# Side-chain swaps in a minibinder against a SiaC family protein

The target was the SiaC family regulatory phosphoprotein domain-containing protein from Bacteroidota.

Target sequence: MLYYKESTKETPIVSLNPDKGVFLIDGNCESESPDEFFTEITNWINNYSRNPQETTTLTINLGGINISSSKYLLNIIYQLEDLHKENFKVRIRWVYKNGEDGNYELGKDYNEMVSIPFEFIETVENFVSNI

Starting binder: MRAAGGSPAARRRRLEIRKAIWIALVRLYLQYAGDPEPSPEAVRREIIRFPPRDPELLRELLR

The two are predicted to dock like this:
Amino acid sequence: MLYYKESTKETPIVSLNPDKGVFLIDGNCESESPDEFFTEITNWINNYSRNPQETTTLTINLGGINISSSKYLLNIIYQLEDLHKENFKVRIRWVYKNGEDGNYELGKDYNEMVSIPFEFIETVENFVSNI
Amino acid sequence: MRAAGGSPAARRRRLEIRKAIWIALVRLYLQYAGDPEPSPEAVRREIIRFPPRDPELLRELLR
């Protein structure tokens, strides 16, 4: 029942662990034909939602993202919003690099659309402190 | 202070994505409220009624 997909240049790593309620989306979401890729994920989450864990945590660490993929990501977040409205605990951890390509602002926009609590996590690269 | 790493072109592309997401949310609400094919004017009206908090995004949505 564990769902895992390796990344490609245009699609992210996806790791959906049903036993722990721990989900990860990590990488680029830039496929020009994202429908089949995301439909597998939404179907899996639909099945998980029939018997979810008490707490479900989704970590999102985006690379590049196009408009089509951003709409599918919204659908995934709304699937989790449905769980949250059914009184299961749901958290989203939004990973960003400070000042990079508007990723933080995008996460804030998604956060405004749902009642799920977001934790914003700055990725710290050691380039400044090591020089 | 502004981070030095973002390019103006990358920021514009991300802003277009944010705009598309917000429009999709408004269309979903209007469809739920009984308008299965919301017009651009209905979408604009709803954005004015319930605007995003970021004023840059709001300006872009209303252009």

All structures and binding changes here were predicted by a computational model, and none was measured.

## Helix 1 and the loop beside target E112

Step 1. In terms of binding the target, W22L+R53D presumably made the binder far inferior to the parent sequence, here the starting design. Binder W22, in helix 1, had rested on target E112 and M113, and binder loop residue R53 also lay against E112. The variant could not be placed reliably. A smaller side chain at 22 and a negative charge near the target glutamate were both plausible causes.

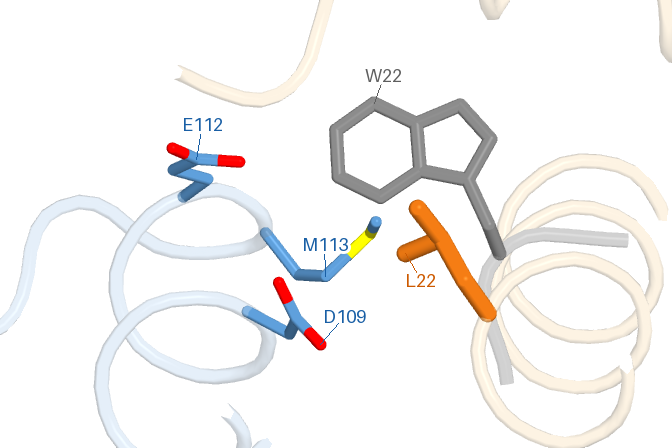
W22L near target D109, E112 and M113, with the old side chain gray, the new one orange and target residues blue. These views use one predicted model apiece and draw its polar contacts as dashes; the text counts only contacts that most of the models share.

Step 2. The short version for I21L+L28A: likely worse binding. Binder L21 kept the isoleucine's contacts with target Y110 and M113 but traded S70 and L106 for L74. Farther along helix 1, A28 lost the leucine's contact with target Y78. Either the altered branching or the lost nonpolar surface could have been responsible.

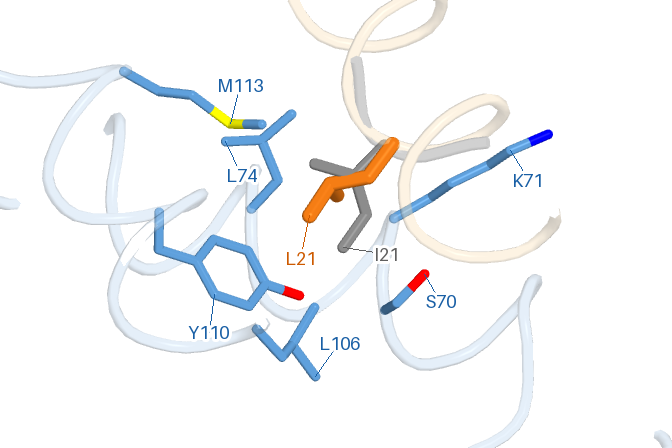
I21L among target S70, K71, L74, L106, Y110 and M113.

Step 3. Where A20I+W22V was made, predicted affinity fell sharply. Binder A20 had sat against target I67, and W22 against target E112 and M113, but no dependable arrangement emerged for the variant. Isoleucine may have crowded a close approach, while valine offered much less surface than tryptophan.

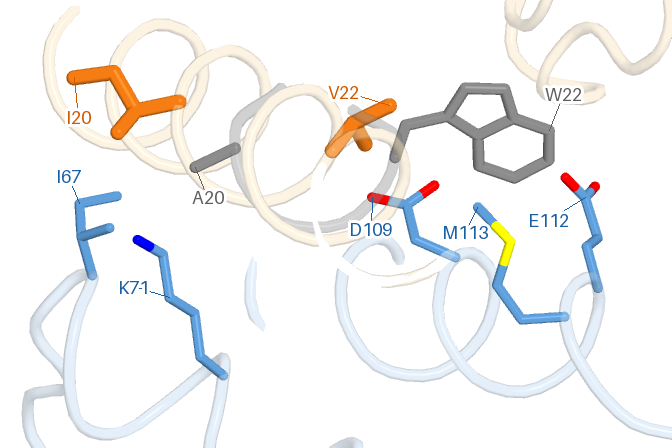
A20I+W22V with target I67, K71, D109, E112 and M113.

Step 4. Logged A3S+W22L. Predicted affinity for the target: much worsened. Binder A3, in a loop, had only grazed target N98, so losing the W22 ring from target E112 and M113 seemed the likelier cause. The new complex was too uncertain to check this.

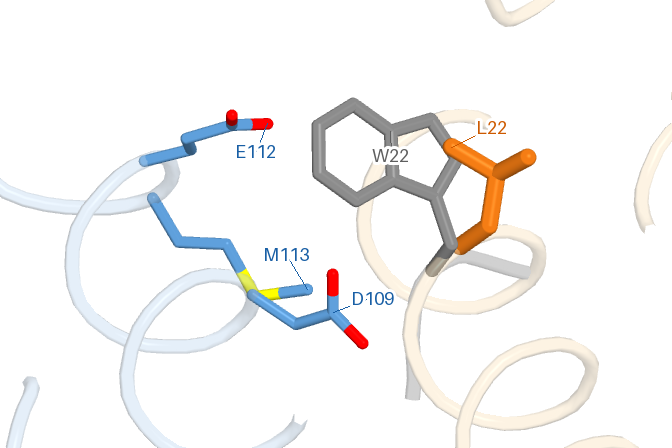
W22L beside target D109, E112 and M113.

## Helix 1 along target I67 and D109

Step 5. R18K+A20Y presumably left the binder far inferior to the parent sequence. Binder R18 had formed a salt bridge with target D109 and lain along E105 and L106, while binder A20 met target I67. The variant's placement was unresolved. Lysine kept the charge but may have lacked arginine's reach, and tyrosine may have been too bulky.

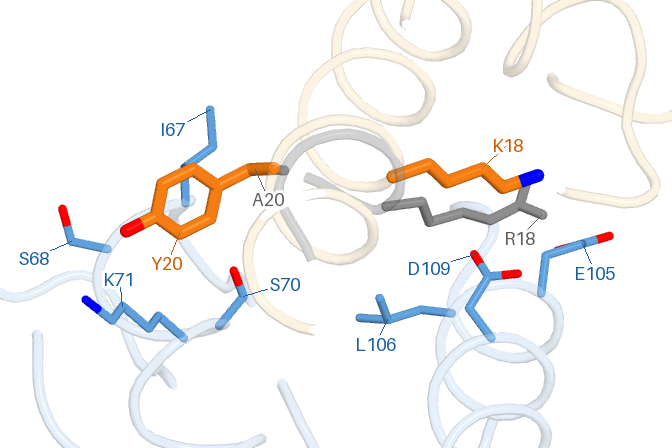
R18K+A20Y with target I67, K71, E105, L106 and D109.

Step 6. In short, I17S+R18I likely bound far worse. Binder I17 had covered target I65, N66 and I67, next to the R18 salt bridge with target D109. No trustworthy complex resulted. Serine offered little nonpolar surface and isoleucine could not pair with an acid, so both swaps may have hurt.

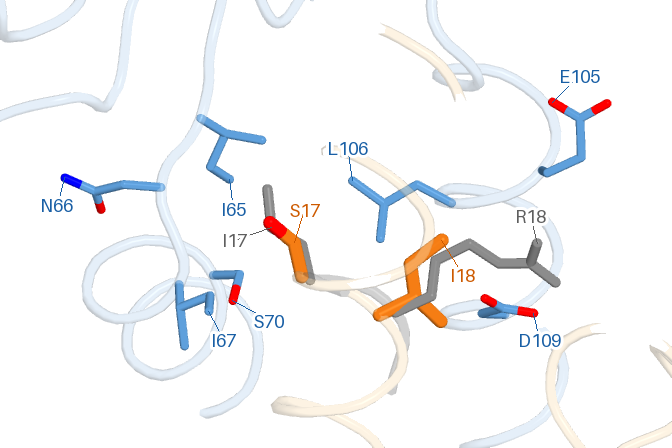
I17S+R18I laid onto the parent's pose, near target I65, N66, I67, L106 and D109.

## Around target D101, Y78 and E112

Step 7. With R14A+L25D, modelled affinity climbed steeply. Binder R14 had hydrogen-bonded to the backbone of target D101 and leaned on the D101–N103 loop, which A14 only brushed. Binder L25 had touched target Y78 and M113, whereas D25 hydrogen-bonded to Y78 and kept the M113 contact. The new bond or less bulk beside the loop may have helped, but neither swap was isolated. Both were carried into the new parent sequence.

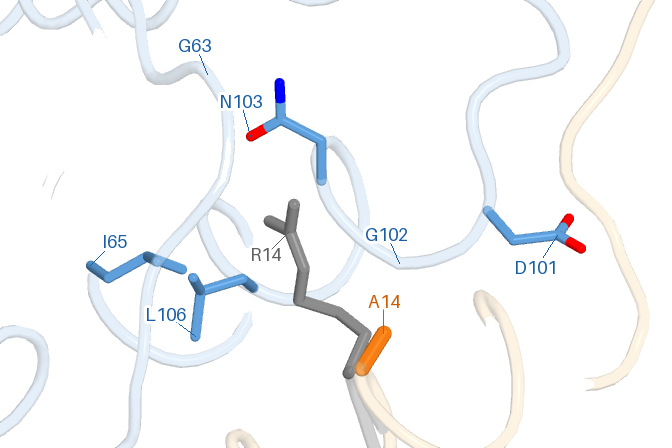
R14A facing target I65, D101, G102, N103 and L106.

Step 8. Logged P52Y+D54R. Expected affinity: worsened. In the binder loop, Y52 lost the proline's faint touch on target E112. Binder D54 had had no steady partner, while R54 formed salt bridges with target D109 and E112, and binder W22 gained a hydrogen bond to D109. However, binder R53 lost both its packing against E112 and its backbone hydrogen bond to that residue, which may have outweighed the gains.

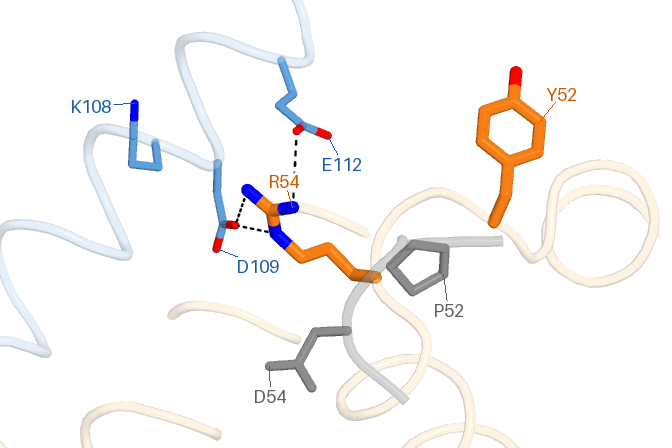
P52Y+D54R near target K108, D109 and E112, with the old binder laid onto the new pose.

Step 9. For binding the target, R11K+I21W was presumably far inferior to the parent sequence. Binder R11 had merely skimmed target D101, but I21 had nestled among target S70, K71, Y110 and M113. The model found no convincing fit for the variant, perhaps because tryptophan overfilled that space.

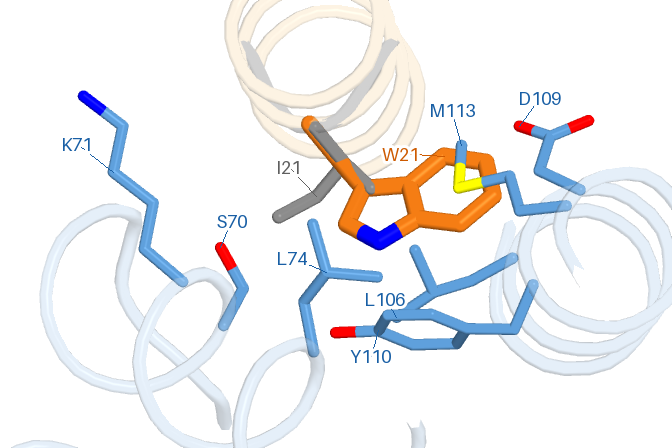
I21W laid onto the parent's pose, among target S70, K71, Y110 and M113.

Step 10. The short version for S7A+L28F: likely much worse binding. Binder loop residue S7 had made no lasting contact, whereas L28 had rested on target Y78. The new contacts could not be established, though a rigid phenyl ring may have fitted less well than leucine.

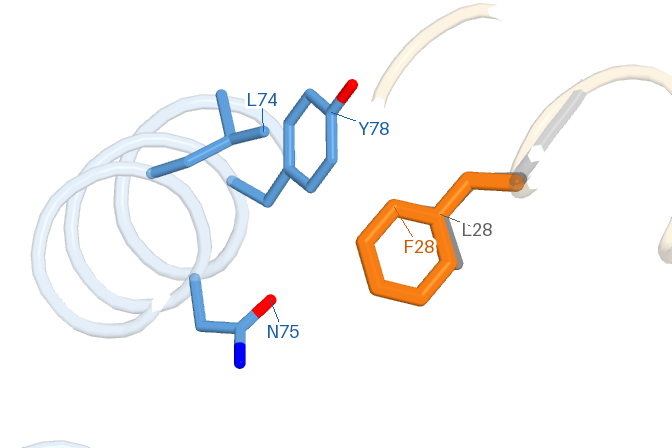
L28F overlaid on the parent's pose, beside target L74, N75 and Y78.

Step 11. Where R13L+R53E was made, computed affinity dropped steeply. Binder R13, in helix 1, had lacked a steady target partner, while R53 had held target E112 through packing and a backbone hydrogen bond. The variant's position was uncertain. As with aspartate in step 1, an acid at 53 may have been repelled by E112.

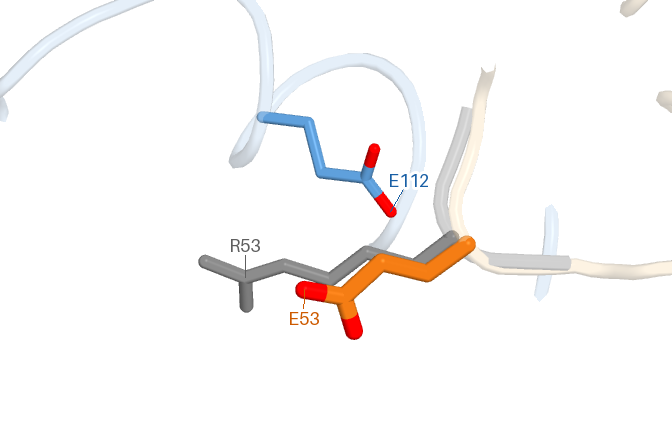
R53E overlaid on the parent's pose, next to target E112.

Step 12. Logged R11H+A14G. Predicted affinity: greatly worsened. Binder R11 and A14 had made only glancing contact with target D101, and A14 also with target G102. Those contacts did not explain the loss, and the variant had no reliable placement. Glycine's flexibility may have destabilized helix 1.

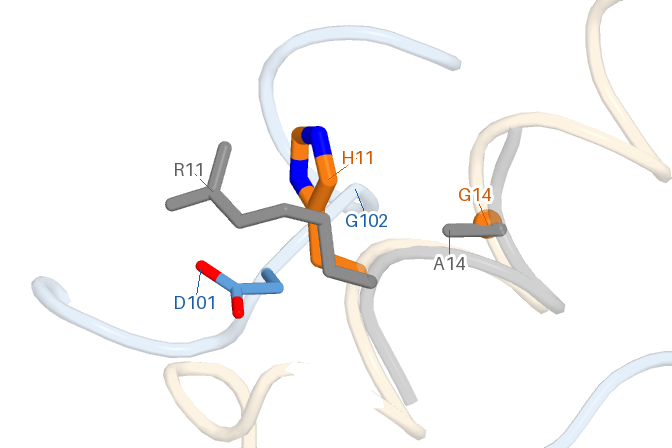
R11H+A14G laid onto the parent's pose, by target D101 and G102.

Step 13. W22L+R53D, repeated on the current parent sequence, presumably made a far inferior binder. Binder W22 had spanned target D109, E112 and M113, with binder R53 also on E112. As in step 1, no credible complex formed, suggesting that the swaps at 14 and 25 had not relieved the dependence on this patch.

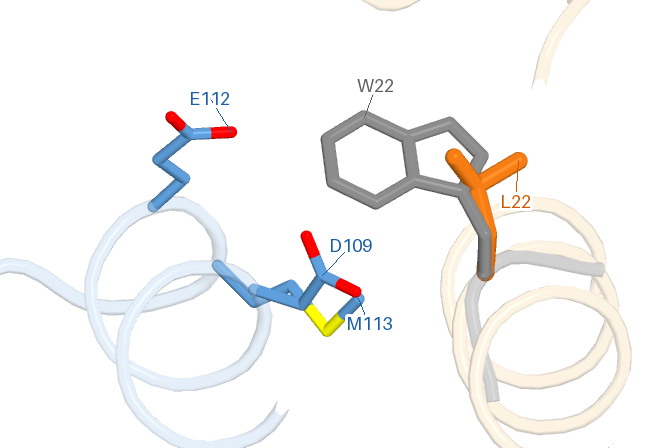
W22L against target D109, E112 and M113.

Step 14. In brief, E16Y+A20L likely bound much worse. Both binder positions had faced target I67 from helix 1, E16 lightly and A20 closely. The variant could not be positioned with any certainty. Leucine joined isoleucine and tyrosine in suggesting little room at 20, although each came with a second swap.

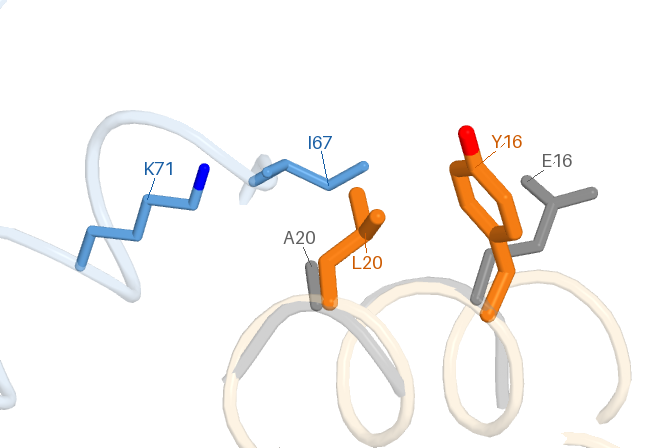
E16Y+A20L laid onto the parent's pose, near target I67 and K71.

## Helix 1 opposite target Y110, M113 and Y78

Step 15. With I21V+D25F, predicted affinity rose sharply. Binder V21 kept the isoleucine's contacts with target S70, Y110 and M113 but dropped K71. Binder F25 gave up the aspartate's hydrogen bond and lay against target Y78 and M113. An aromatic ring plausibly suited tyrosine and methionine neighbors, and valine may have eased the fit, but their shares could not be separated. Both swaps entered the parent sequence.

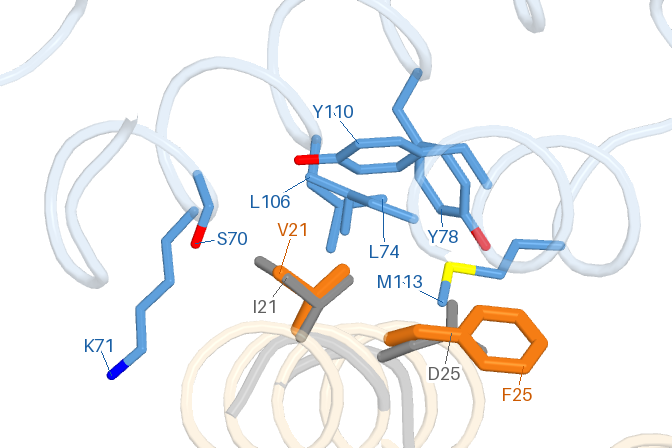
I21V+D25F among target S70, K71, Y78, Y110 and M113.

Step 16. Logged G5S+Y32R. Modelled affinity: improved. Binder Y32 had made no persistent contact, whereas R32 lay along target Y78 and formed a salt bridge with D82. In the binder loop, G5 had brushed target D101, and S5 brushed target G99 as well. Binder L28 lost a contact with target L74. The new charge pair seemed the likeliest benefit, though it was not tested alone. Both swaps were kept.

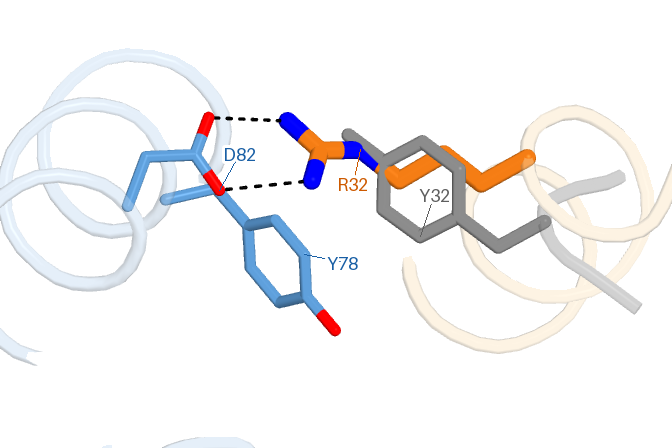
Y32R beside target Y78 and D82.

## The whole interface

The best design differed from the start by G5S+R14A+I21V+L25F+Y32R. It was predicted to bind far better, with a confidently modelled interface.

Final binder: MRAASGSPAARRRALEIRKAVWIAFVRLYLQRAGDPEPSPEAVRREIIRFPPRDPELLRELLR

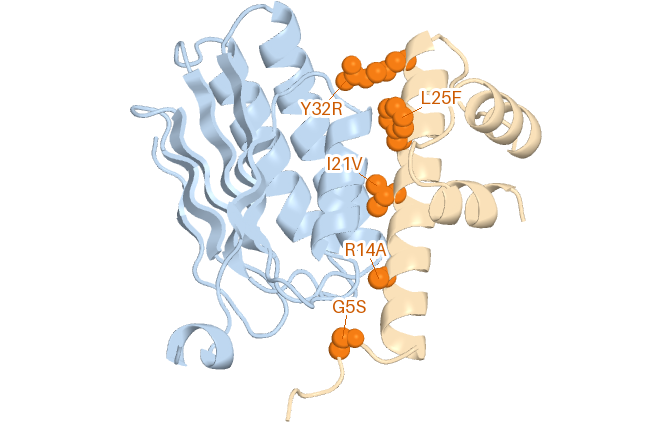
The final complex, with the target pale blue, the binder pale orange and side chains that differ from the start as orange spheres.

The predictions favored a nonpolar face on binder helix 1: I17 against target I65, I67 and L106, a small A20 against target I67, and a compact V21 among target S70, L106, Y110 and M113. Binder F25 supplied an aromatic ring to target L74, Y78 and M113, and binder L28 also met Y78. The broad ring of binder W22 covered target D109, E112 and M113.

Around that face, they favored binder arginines opposite target acids: R18 and R32 in salt bridges with D109 and D82 respectively, and R53 against E112 with a backbone hydrogen bond. Alanine sufficed at binder position 14.

Because swaps came in pairs, the cautions for single binder positions remained inferences. The predictions disfavored variants with more bulk at 20 or 21, smaller residues at 22, acids at 53, glycine at 14, or replacements for I17, R18 or L28. They also disfavored adding salt bridges at the cost of the binder loop's existing hold on target E112.